# Reading an antibody interface on phosphoribosyl-ATP pyrophosphatase

The target is phosphoribosyl-ATP pyrophosphatase from Metallosphaera sedula: MTDVLEELSGIIAQRLREMPEGSYTASLAKKGKGYVARKVGEEAVEVVVASLSEGRERVVSETADLIYHLLVLLAMEGISLDEVRDELRRRMK

The starting binder is an antibody Fv: VH: EVQLVESGGGLVQPGGSLRLSCAASGFTFTFYYMNWVRQAPGKGLEWVGQIESKVDGYTTHYAESVKGRFTISRDDSKNSLYLQMNSLKTEDTAVYYCARQGHQFDELDVYWGQGTTVTVSS VL: DIVMTQTPLSLSVTPGQPASISCKSSQSLAHKFHGNALNWVLQKPGQSPQRLIYEGTKRASGVPDRFSGSGSGTDFTLKISRVEAEDVGVYYCMQLLSPLTFGQGTKLEIK

The predicted pose of the binder on its target:
Amino acid sequence: MTDVLEELSGIIAQRLREMPEGSYTASLAKKGKGYVARKVGEEAVEVVVASLSEGRERVVSETADLIYHLLVLLAMEGISLDEVRDELRRRMK
Amino acid sequence: EVQLVESGGGLVQPGGSLRLSCAASGFTFTFYYMNWVRQAPGKGLEWVGQIESKVDGYTTHYAESVKGRFTISRDDSKNSLYLQMNSLKTEDTAVYYCARQGHQFDELDVYWGQGTTVTVSS
Amino acid sequence: DIVMTQTPLSLSVTPGQPASISCKSSQSLAHKFHGNALNWVLQKPGQSPQRLIYEGTKRASGVPDRFSGSGSGTDFTLKISRVEAEDVGVYYCMQLLSPLTFGQGTKLEIK
């Protein structure tokens, strides 16, 4: 059973290795870590705006955008989703 | 490189059955939604149906004109997409294309196979 | 289903002259990060469709720079700045927001 975040992380990693034409993920990598880090910040602000002034559907959509860009950033740093899970699990003890 | 190779086309009588295959390579097949698209002689492109990825439960969708007669399936272990066509009609005569649809989060693009010809006639 | 309307359905162009094809969608194809969910494909005689323009404006690899895409939302245009003999075929716009739907096609011929 594969959760969607694991599947998405796998696709992102593949794109970063292969850098195929037309891939948004590959284009983010070409623009660099600084650009992707700014996208993460932008999407975080969009989640705040959606929560305070737009509505449920927008919160879900902007949260998905934020999570996606976070996973791209993590992949570019060489950090697996499991490392983040392990840290969260440690804090739950 | 992305490659999609259809096979299984041929001549069949109305009411008959035929099974098309599409062999995929150059990408991680299990991650992608796959489509069948057809083109009748001298006509435009027509979407036939789609099968979703493993994570989305392999859900299938069909154009109304083929619903109940055509079945899309896939075997991710063989990187293969299939189209089972039953109760064929003369209007099903077309070139059938296998098409890989990109993910909305990543790529808004479609890759095409070379097509296989199905002729339904008496 | 998103309806794609393509005009003209046929073009006859003198070599070296420009050509322009319009595509309109019944719903916005705009995407926050990818521009627009619109592709242009060319089907040359006897061949499968091949990619020309993706995301409304971006040329696929190997496509000459005489091809350009423009527009956004519901209105899109494919332009060929100087038509050559190898450009003959049928041009389709298509949308990728599911299910896939296609314009009627524009047949380009050389005079």

The site includes helical target residues from Val4 to Arg15, a loop from Glu21 to Ser23, and further helical residues such as Tyr24, Glu43, Asp65 and Tyr68. Binder residues are marked heavy or light, and all others belong to the target. Numbering runs sequentially along each chain and follows no antibody scheme.

All structures and binding effects here come from computation, not measurement. Each mutant is built on and compared with the incumbent, the best design so far.

## The heavy loops and the target's first helix

Q: Does changing heavy phenylalanine 31 to tryptophan help or harm binding?

A: It is predicted to help, and this mutant becomes the incumbent. The starting design cannot be placed reliably on the target, so there are no old contacts to compare. Heavy Trp31, in CDR-H1, lies against Glu7, Gly10, Ile11 and Gln14. Glycine leaves a shallow hollow on a helix, which the broad indole ring plausibly covers well.

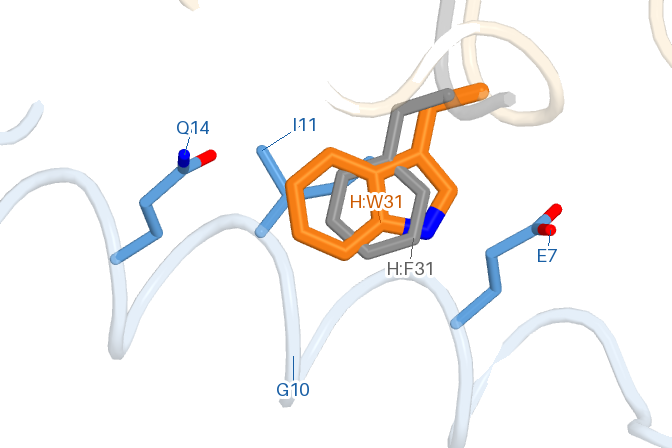
Heavy phenylalanine 31 to tryptophan near Glu7, Gly10, Ile11 and Gln14, with the old side chain gray, the new one orange and target residues blue. The close-ups each come from a single predicted structure, whose polar contacts are dashed; the text goes by what most predictions agree on, which may be fewer bonds.

Q: Suppose we change heavy threonine 30 to serine and heavy glutamate 107 to aspartate. Is the binder poorer?

A: No, it is predicted to be about as good, and the incumbent stays. Either residue at heavy 30 only grazes Glu7. In CDR-H3, heavy Glu107 forms a salt bridge with Arg15, while the shorter aspartate just brushes Arg15 and Gly22. That bridge therefore seems dispensable here.

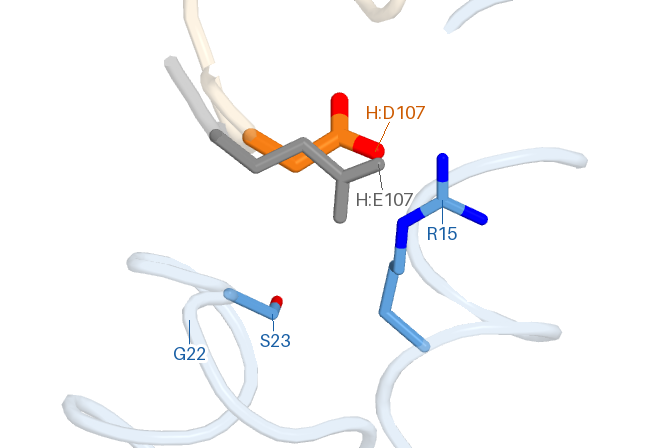
Heavy glutamate 107 to aspartate near Arg15, Gly22 and Ser23.

Q: Is it bad news to change heavy valine 55 to proline and heavy aspartate 106 to glutamate?

A: Yes, predicted binding suffers greatly, and no reliable complex emerges. Heavy Val55, in CDR-H2, rests on Val4 and Glu7. Heavy Asp106 pairs with Arg15 and hydrogen-bonds to Ser23, Thr25 and the backbone of Tyr24. Proline may distort its loop, or the longer glutamate may overshoot those partners.

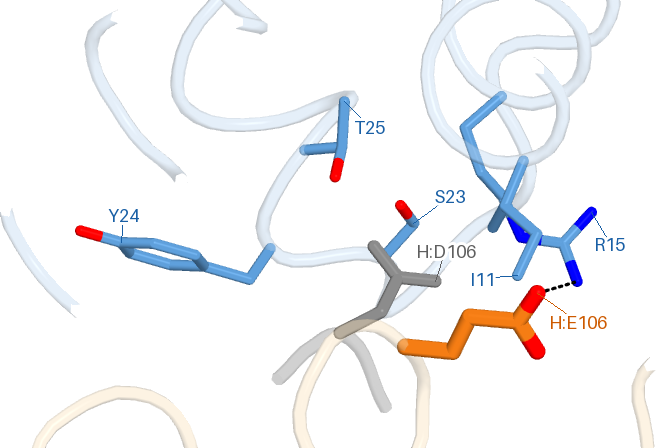
Heavy aspartate 106 to glutamate near Ile11, Arg15, Ser23, Tyr24 and Thr25.

## CDR-L1 and CDR-H3 around Tyr24 and Tyr68

Q: Is the binder improved by changing light lysine 32 to threonine and light phenylalanine 33 to leucine?

A: It appears not; modelled binding is far worse, and the placement becomes uncertain. In CDR-L1, light Lys32 forms salt bridges with Glu43, Glu46, Glu62 and Asp65, while light Phe33 sits against Tyr24, Asp65 and His69. The mutant gives up both a complementary charge and an aromatic face, and either loss could matter.

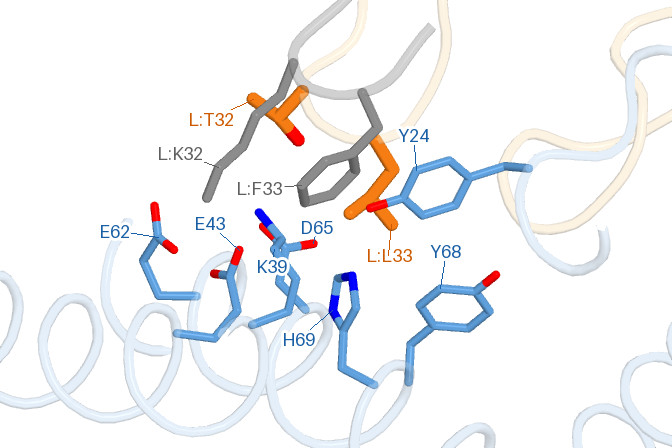
Light lysine 32 to threonine and phenylalanine 33 to leucine near Tyr24, Glu43, Glu62, Asp65 and His69.

Q: Does changing heavy aspartate 106 to threonine and light phenylalanine 33 to histidine help or harm?

A: It helps greatly in the prediction, and both substitutions enter the incumbent. Heavy Thr106 trades aspartate's polar network for packing against Ile11 and a backbone hydrogen bond to Arg15. Light His33 keeps only Tyr24 of phenylalanine's partners. Elsewhere, heavy Glu107 gains Ser23 and light Lys58 hydrogen-bonds to the Gly22 backbone, while heavy Phe105 leaves Ile11 and light Tyr54 leaves Gly22.

Burying a charge means stripping away its water, so threonine may be cheaper to bury beside Ile11. Still, neither substitution can be credited alone.

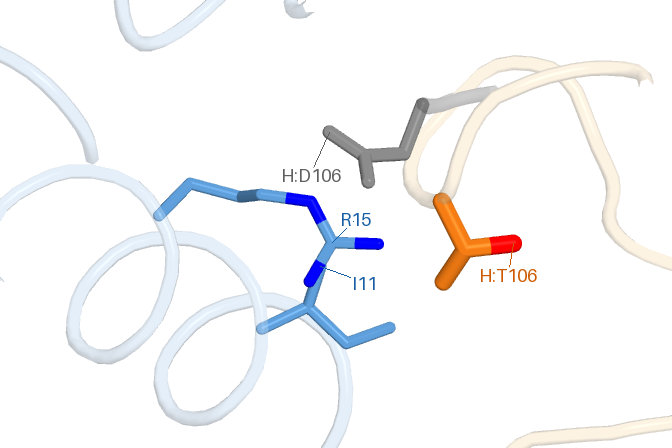
Heavy aspartate 106 to threonine near Ile11 and Arg15, with the old binder overlaid on the new pose.

Q: Suppose we change heavy phenylalanine 105 to leucine and light histidine 33 to alanine. Is the binder poorer?

A: Yes, it is predicted to be much poorer, with no dependable fit. Heavy Phe105 nestles against Leu8 and Tyr68, and light His33 against Tyr24. Both rings give way to smaller side chains that probably cover these surfaces less well.

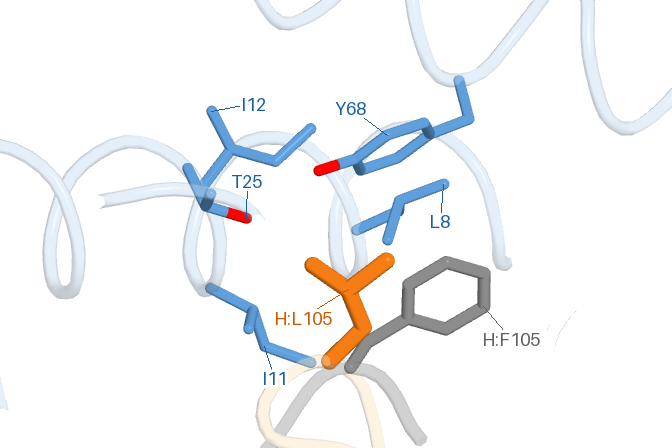
Heavy phenylalanine 105 to leucine near Leu8, Ile11, Ile12, Thr25 and Tyr68.

Q: Is it bad news to change heavy phenylalanine 105 to proline and light histidine 33 to phenylalanine?

A: Yes, computed binding falls sharply, and the complex is unresolved. Proline removes the ring that meets Leu8 and Tyr68 and constrains the CDR-H3 backbone. It is the likelier cause, since earlier incumbents accommodate light Phe33 beside Tyr24.

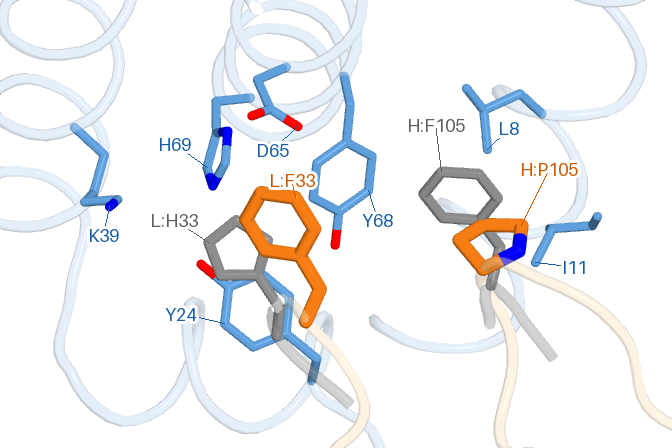
Heavy phenylalanine 105 to proline and light histidine 33 to phenylalanine near Leu8, Tyr24 and Tyr68, with the mutant overlaid on the incumbent's pose.

## From Glu7 to Ser23

Q: Is the binder improved by changing heavy tryptophan 31 to glutamate?

A: It appears not; predicted binding is far worse, with no trustworthy placement. This lone substitution shows that the position matters. It removes the ring covering Gly10 and Ile11 and would put a negative charge near Glu7, where repulsion is likely.

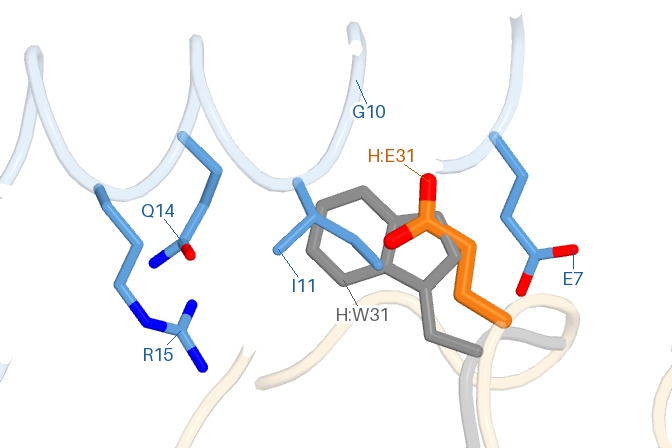
Heavy tryptophan 31 to glutamate near Glu7, Gly10, Ile11, Gln14 and Arg15.

Q: Does changing heavy lysine 54 to leucine and heavy glutamate 107 to arginine help or harm?

A: It harms predicted binding severely and leaves the pose in doubt. In the incumbent, heavy Lys54 of CDR-H2 touches Thr2, and heavy Glu107 pairs with Arg15 and leans on Ser23. Arginine could turn that attraction into repulsion, although the leucine may also contribute.

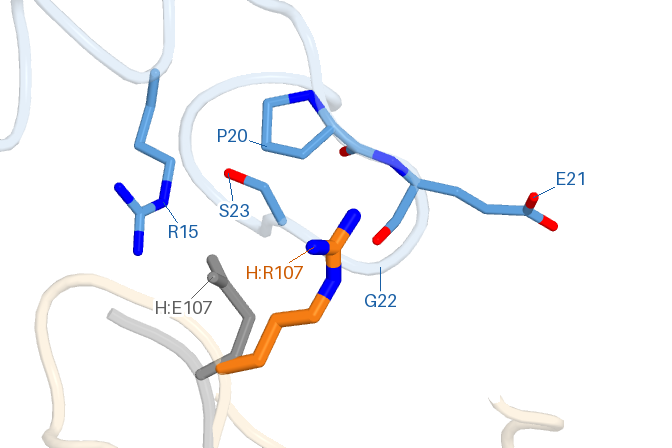
Heavy glutamate 107 to arginine near Arg15, Glu21, Gly22 and Ser23, with the mutant overlaid on the incumbent's pose.

Q: Suppose we change heavy tryptophan 31 to tyrosine and heavy threonine 106 to aspartate. Is the binder poorer?

A: Yes, far poorer by prediction. Heavy Tyr31 keeps Glu7 and Ile11 but misses Gly10 and Gln14. Heavy Asp106 exchanges threonine's Ile11 contact for the Arg15 salt bridge and hydrogen bonds along Ser23 to Thr25. Heavy Thr28 bonds to Gln14, and heavy His103 and heavy Phe105 reach Ile11, while heavy Glu107 loses Ser23 and light Lys58 loses Gly22.

Extra hydrogen bonds evidently do not guarantee a better design. The smaller ring, the cost of burying aspartate, or both may outweigh them.

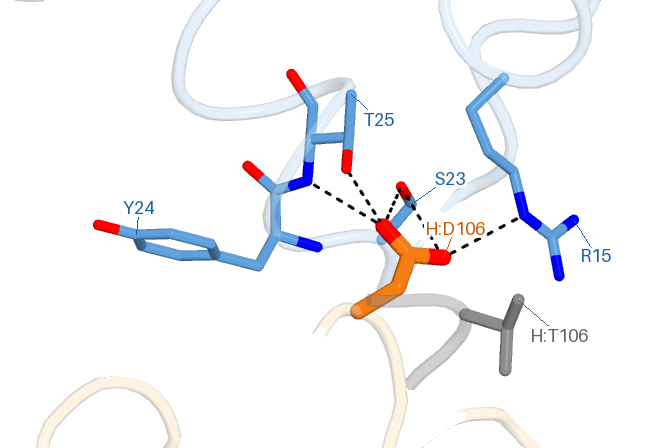
Heavy threonine 106 to aspartate near Arg15, Ser23, Tyr24 and Thr25, with the old binder overlaid on the new pose.

## Both chains around Glu21 and Tyr24

Q: Is it bad news to change light histidine 33 to proline?

A: Yes, expected binding drops steeply, and the binder has no clear position. Proline removes the aromatic ring against Tyr24 and may also bend CDR-L1, disturbing the neighboring light Lys32.

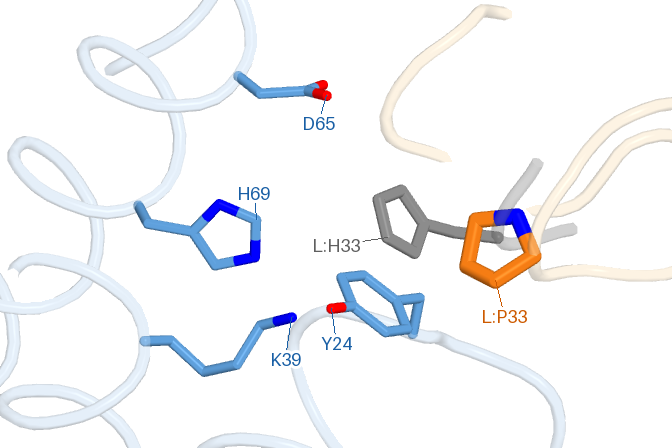
Light histidine 33 to proline near Tyr24, Lys39, Asp65 and His69, with the mutant overlaid on the incumbent's pose.

Q: Is the binder improved by changing heavy glutamate 107 to tryptophan and light histidine 33 to valine?

A: It appears not; modelled binding worsens greatly, with no convincing complex. Tryptophan cannot form the salt bridge with Arg15 and may crowd the loop at Ser23, while valine offers Tyr24 no ring. The two effects cannot be separated.

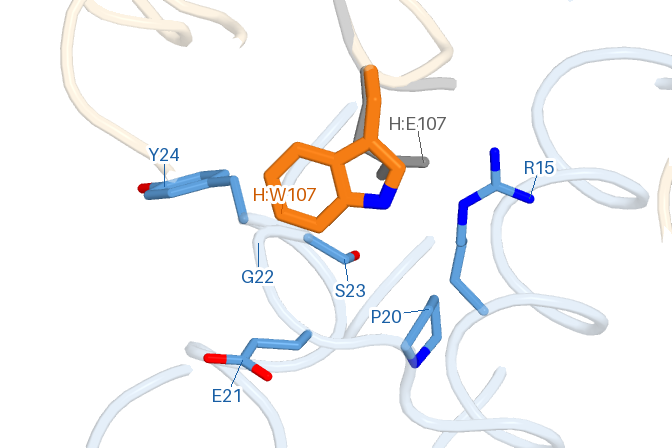
Heavy glutamate 107 to tryptophan near Arg15, Gly22, Ser23 and Tyr24, with the mutant overlaid on the incumbent's pose.

Q: Does changing heavy phenylalanine 105 to isoleucine and light tyrosine 54 to asparagine help or harm?

A: It is predicted to do great harm, and the new contacts cannot be read reliably. Isoleucine is hydrophobic but lacks the flat face that meets Leu8 and Tyr68. Light Tyr54, in the framework, hydrogen-bonds to the Glu21 backbone, which asparagine may be too short to reach.

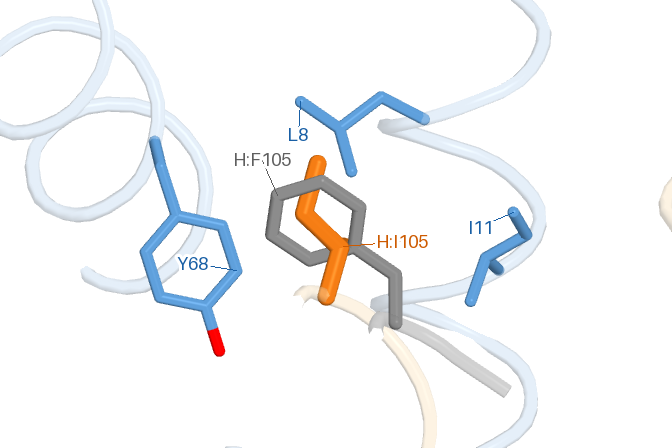
Heavy phenylalanine 105 to isoleucine near Leu8, Ile11 and Tyr68.

Q: Suppose we change heavy aspartate 109 to isoleucine and light histidine 33 to phenylalanine. Is the binder poorer?

A: No, it is predicted to be better, and it becomes the incumbent. Heavy Asp109 has no stable target contact, whereas heavy Ile109 rests against Glu21. Light Phe33 keeps Tyr24 and regains Asp65 and His69. Light Arg51 now forms a salt bridge with Glu21, light Tyr54 packs against that residue, and heavy Glu107 shifts from Ser23 to Gly22. The hydrogen bonds from heavy Thr106 to Arg15 and light Lys58 to Gly22 disappear.

Removing a negative charge may let Glu21 settle against the binder, though the restored phenylalanine could share the credit.

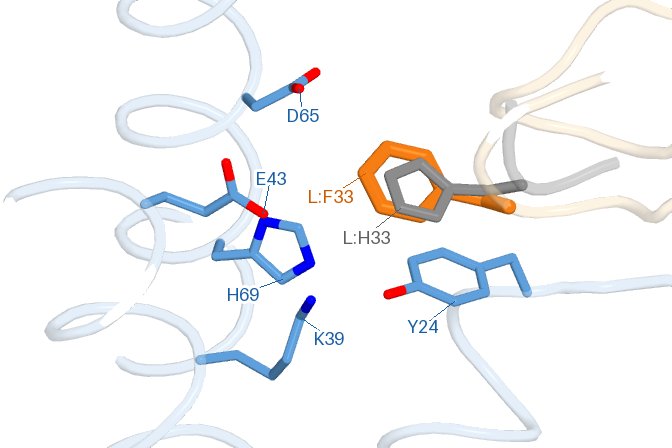
Light histidine 33 to phenylalanine near Tyr24, Lys39, Glu43, Asp65 and His69.

Q: Is it bad news to change heavy threonine 106 to aspartate and light phenylalanine 33 to leucine?

A: Yes, predicted binding suffers badly, and no credible pose remains. A charge replaces the threonine lying against Ile11 and Arg15, and leucine replaces the ring against Tyr24, Asp65 and His69. Each substitution appears in an earlier poor mutant, but neither is tested alone.

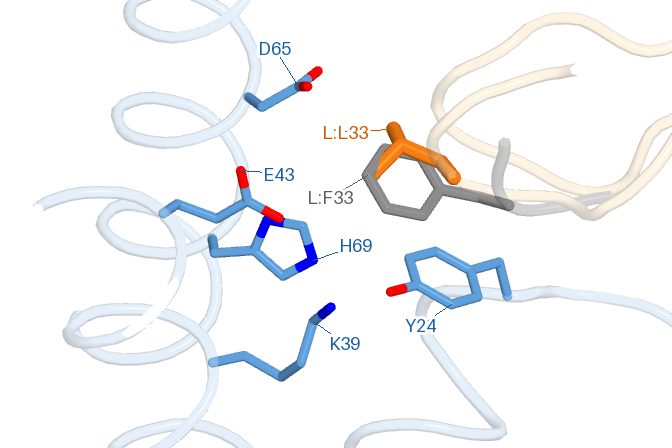
Light phenylalanine 33 to leucine near Tyr24, Lys39, Glu43, Asp65 and His69.

## The whole interface

The best design carries heavy Trp31, heavy Thr106 and heavy Ile109, with the light chain back at its starting sequence. Its interface is confidently modelled, and its predicted binding is far better than the starting design's.

Its sequence is: VH: EVQLVESGGGLVQPGGSLRLSCAASGFTFTWYYMNWVRQAPGKGLEWVGQIESKVDGYTTHYAESVKGRFTISRDDSKNSLYLQMNSLKTEDTAVYYCARQGHQFTELIVYWGQGTTVTVSS VL: DIVMTQTPLSLSVTPGQPASISCKSSQSLAHKFHGNALNWVLQKPGQSPQRLIYEGTKRASGVPDRFSGSGSGTDFTLKISRVEAEDVGVYYCMQLLSPLTFGQGTKLEIK

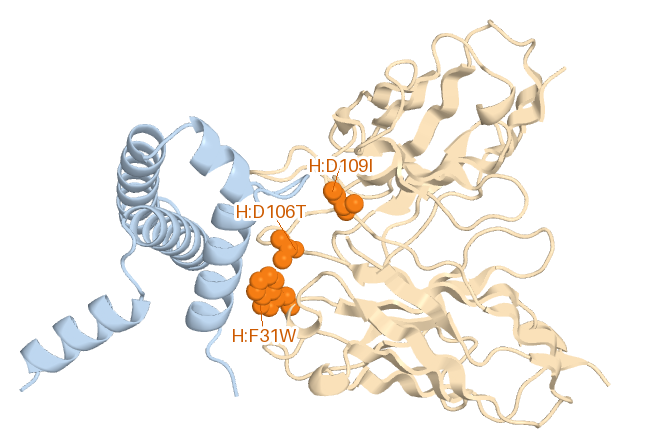
The final complex, with the target pale blue, the binder pale orange and side chains that differ from the start as orange spheres.

The predictions favor a binder anchored by aromatic rings: tryptophan at heavy 31 over Gly10 and Ile11, phenylalanine at heavy 105 against Leu8 and Tyr68, and phenylalanine or histidine at light 33 against Tyr24. Single substitutions support heavy 31 and light 33, while the evidence for heavy 105 comes from pairs.

Also on paired evidence, they favor uncharged residues at heavy 106 and heavy 109, with threonine beside Ile11 and isoleucine beside Glu21. Complementary charges complete the modelled interface. Light Lys32 faces Glu43, Glu62 and Asp65, light Arg51 meets Glu21, and heavy Glu107 meets Arg15, although aspartate seems tolerated there.

The predictions argue against glutamate at heavy 31 and proline at light 33. Less directly, they discourage aliphatic replacements for the anchoring rings, arginine or tryptophan at heavy 107, and choosing aspartate at heavy 106 merely for its hydrogen bonds.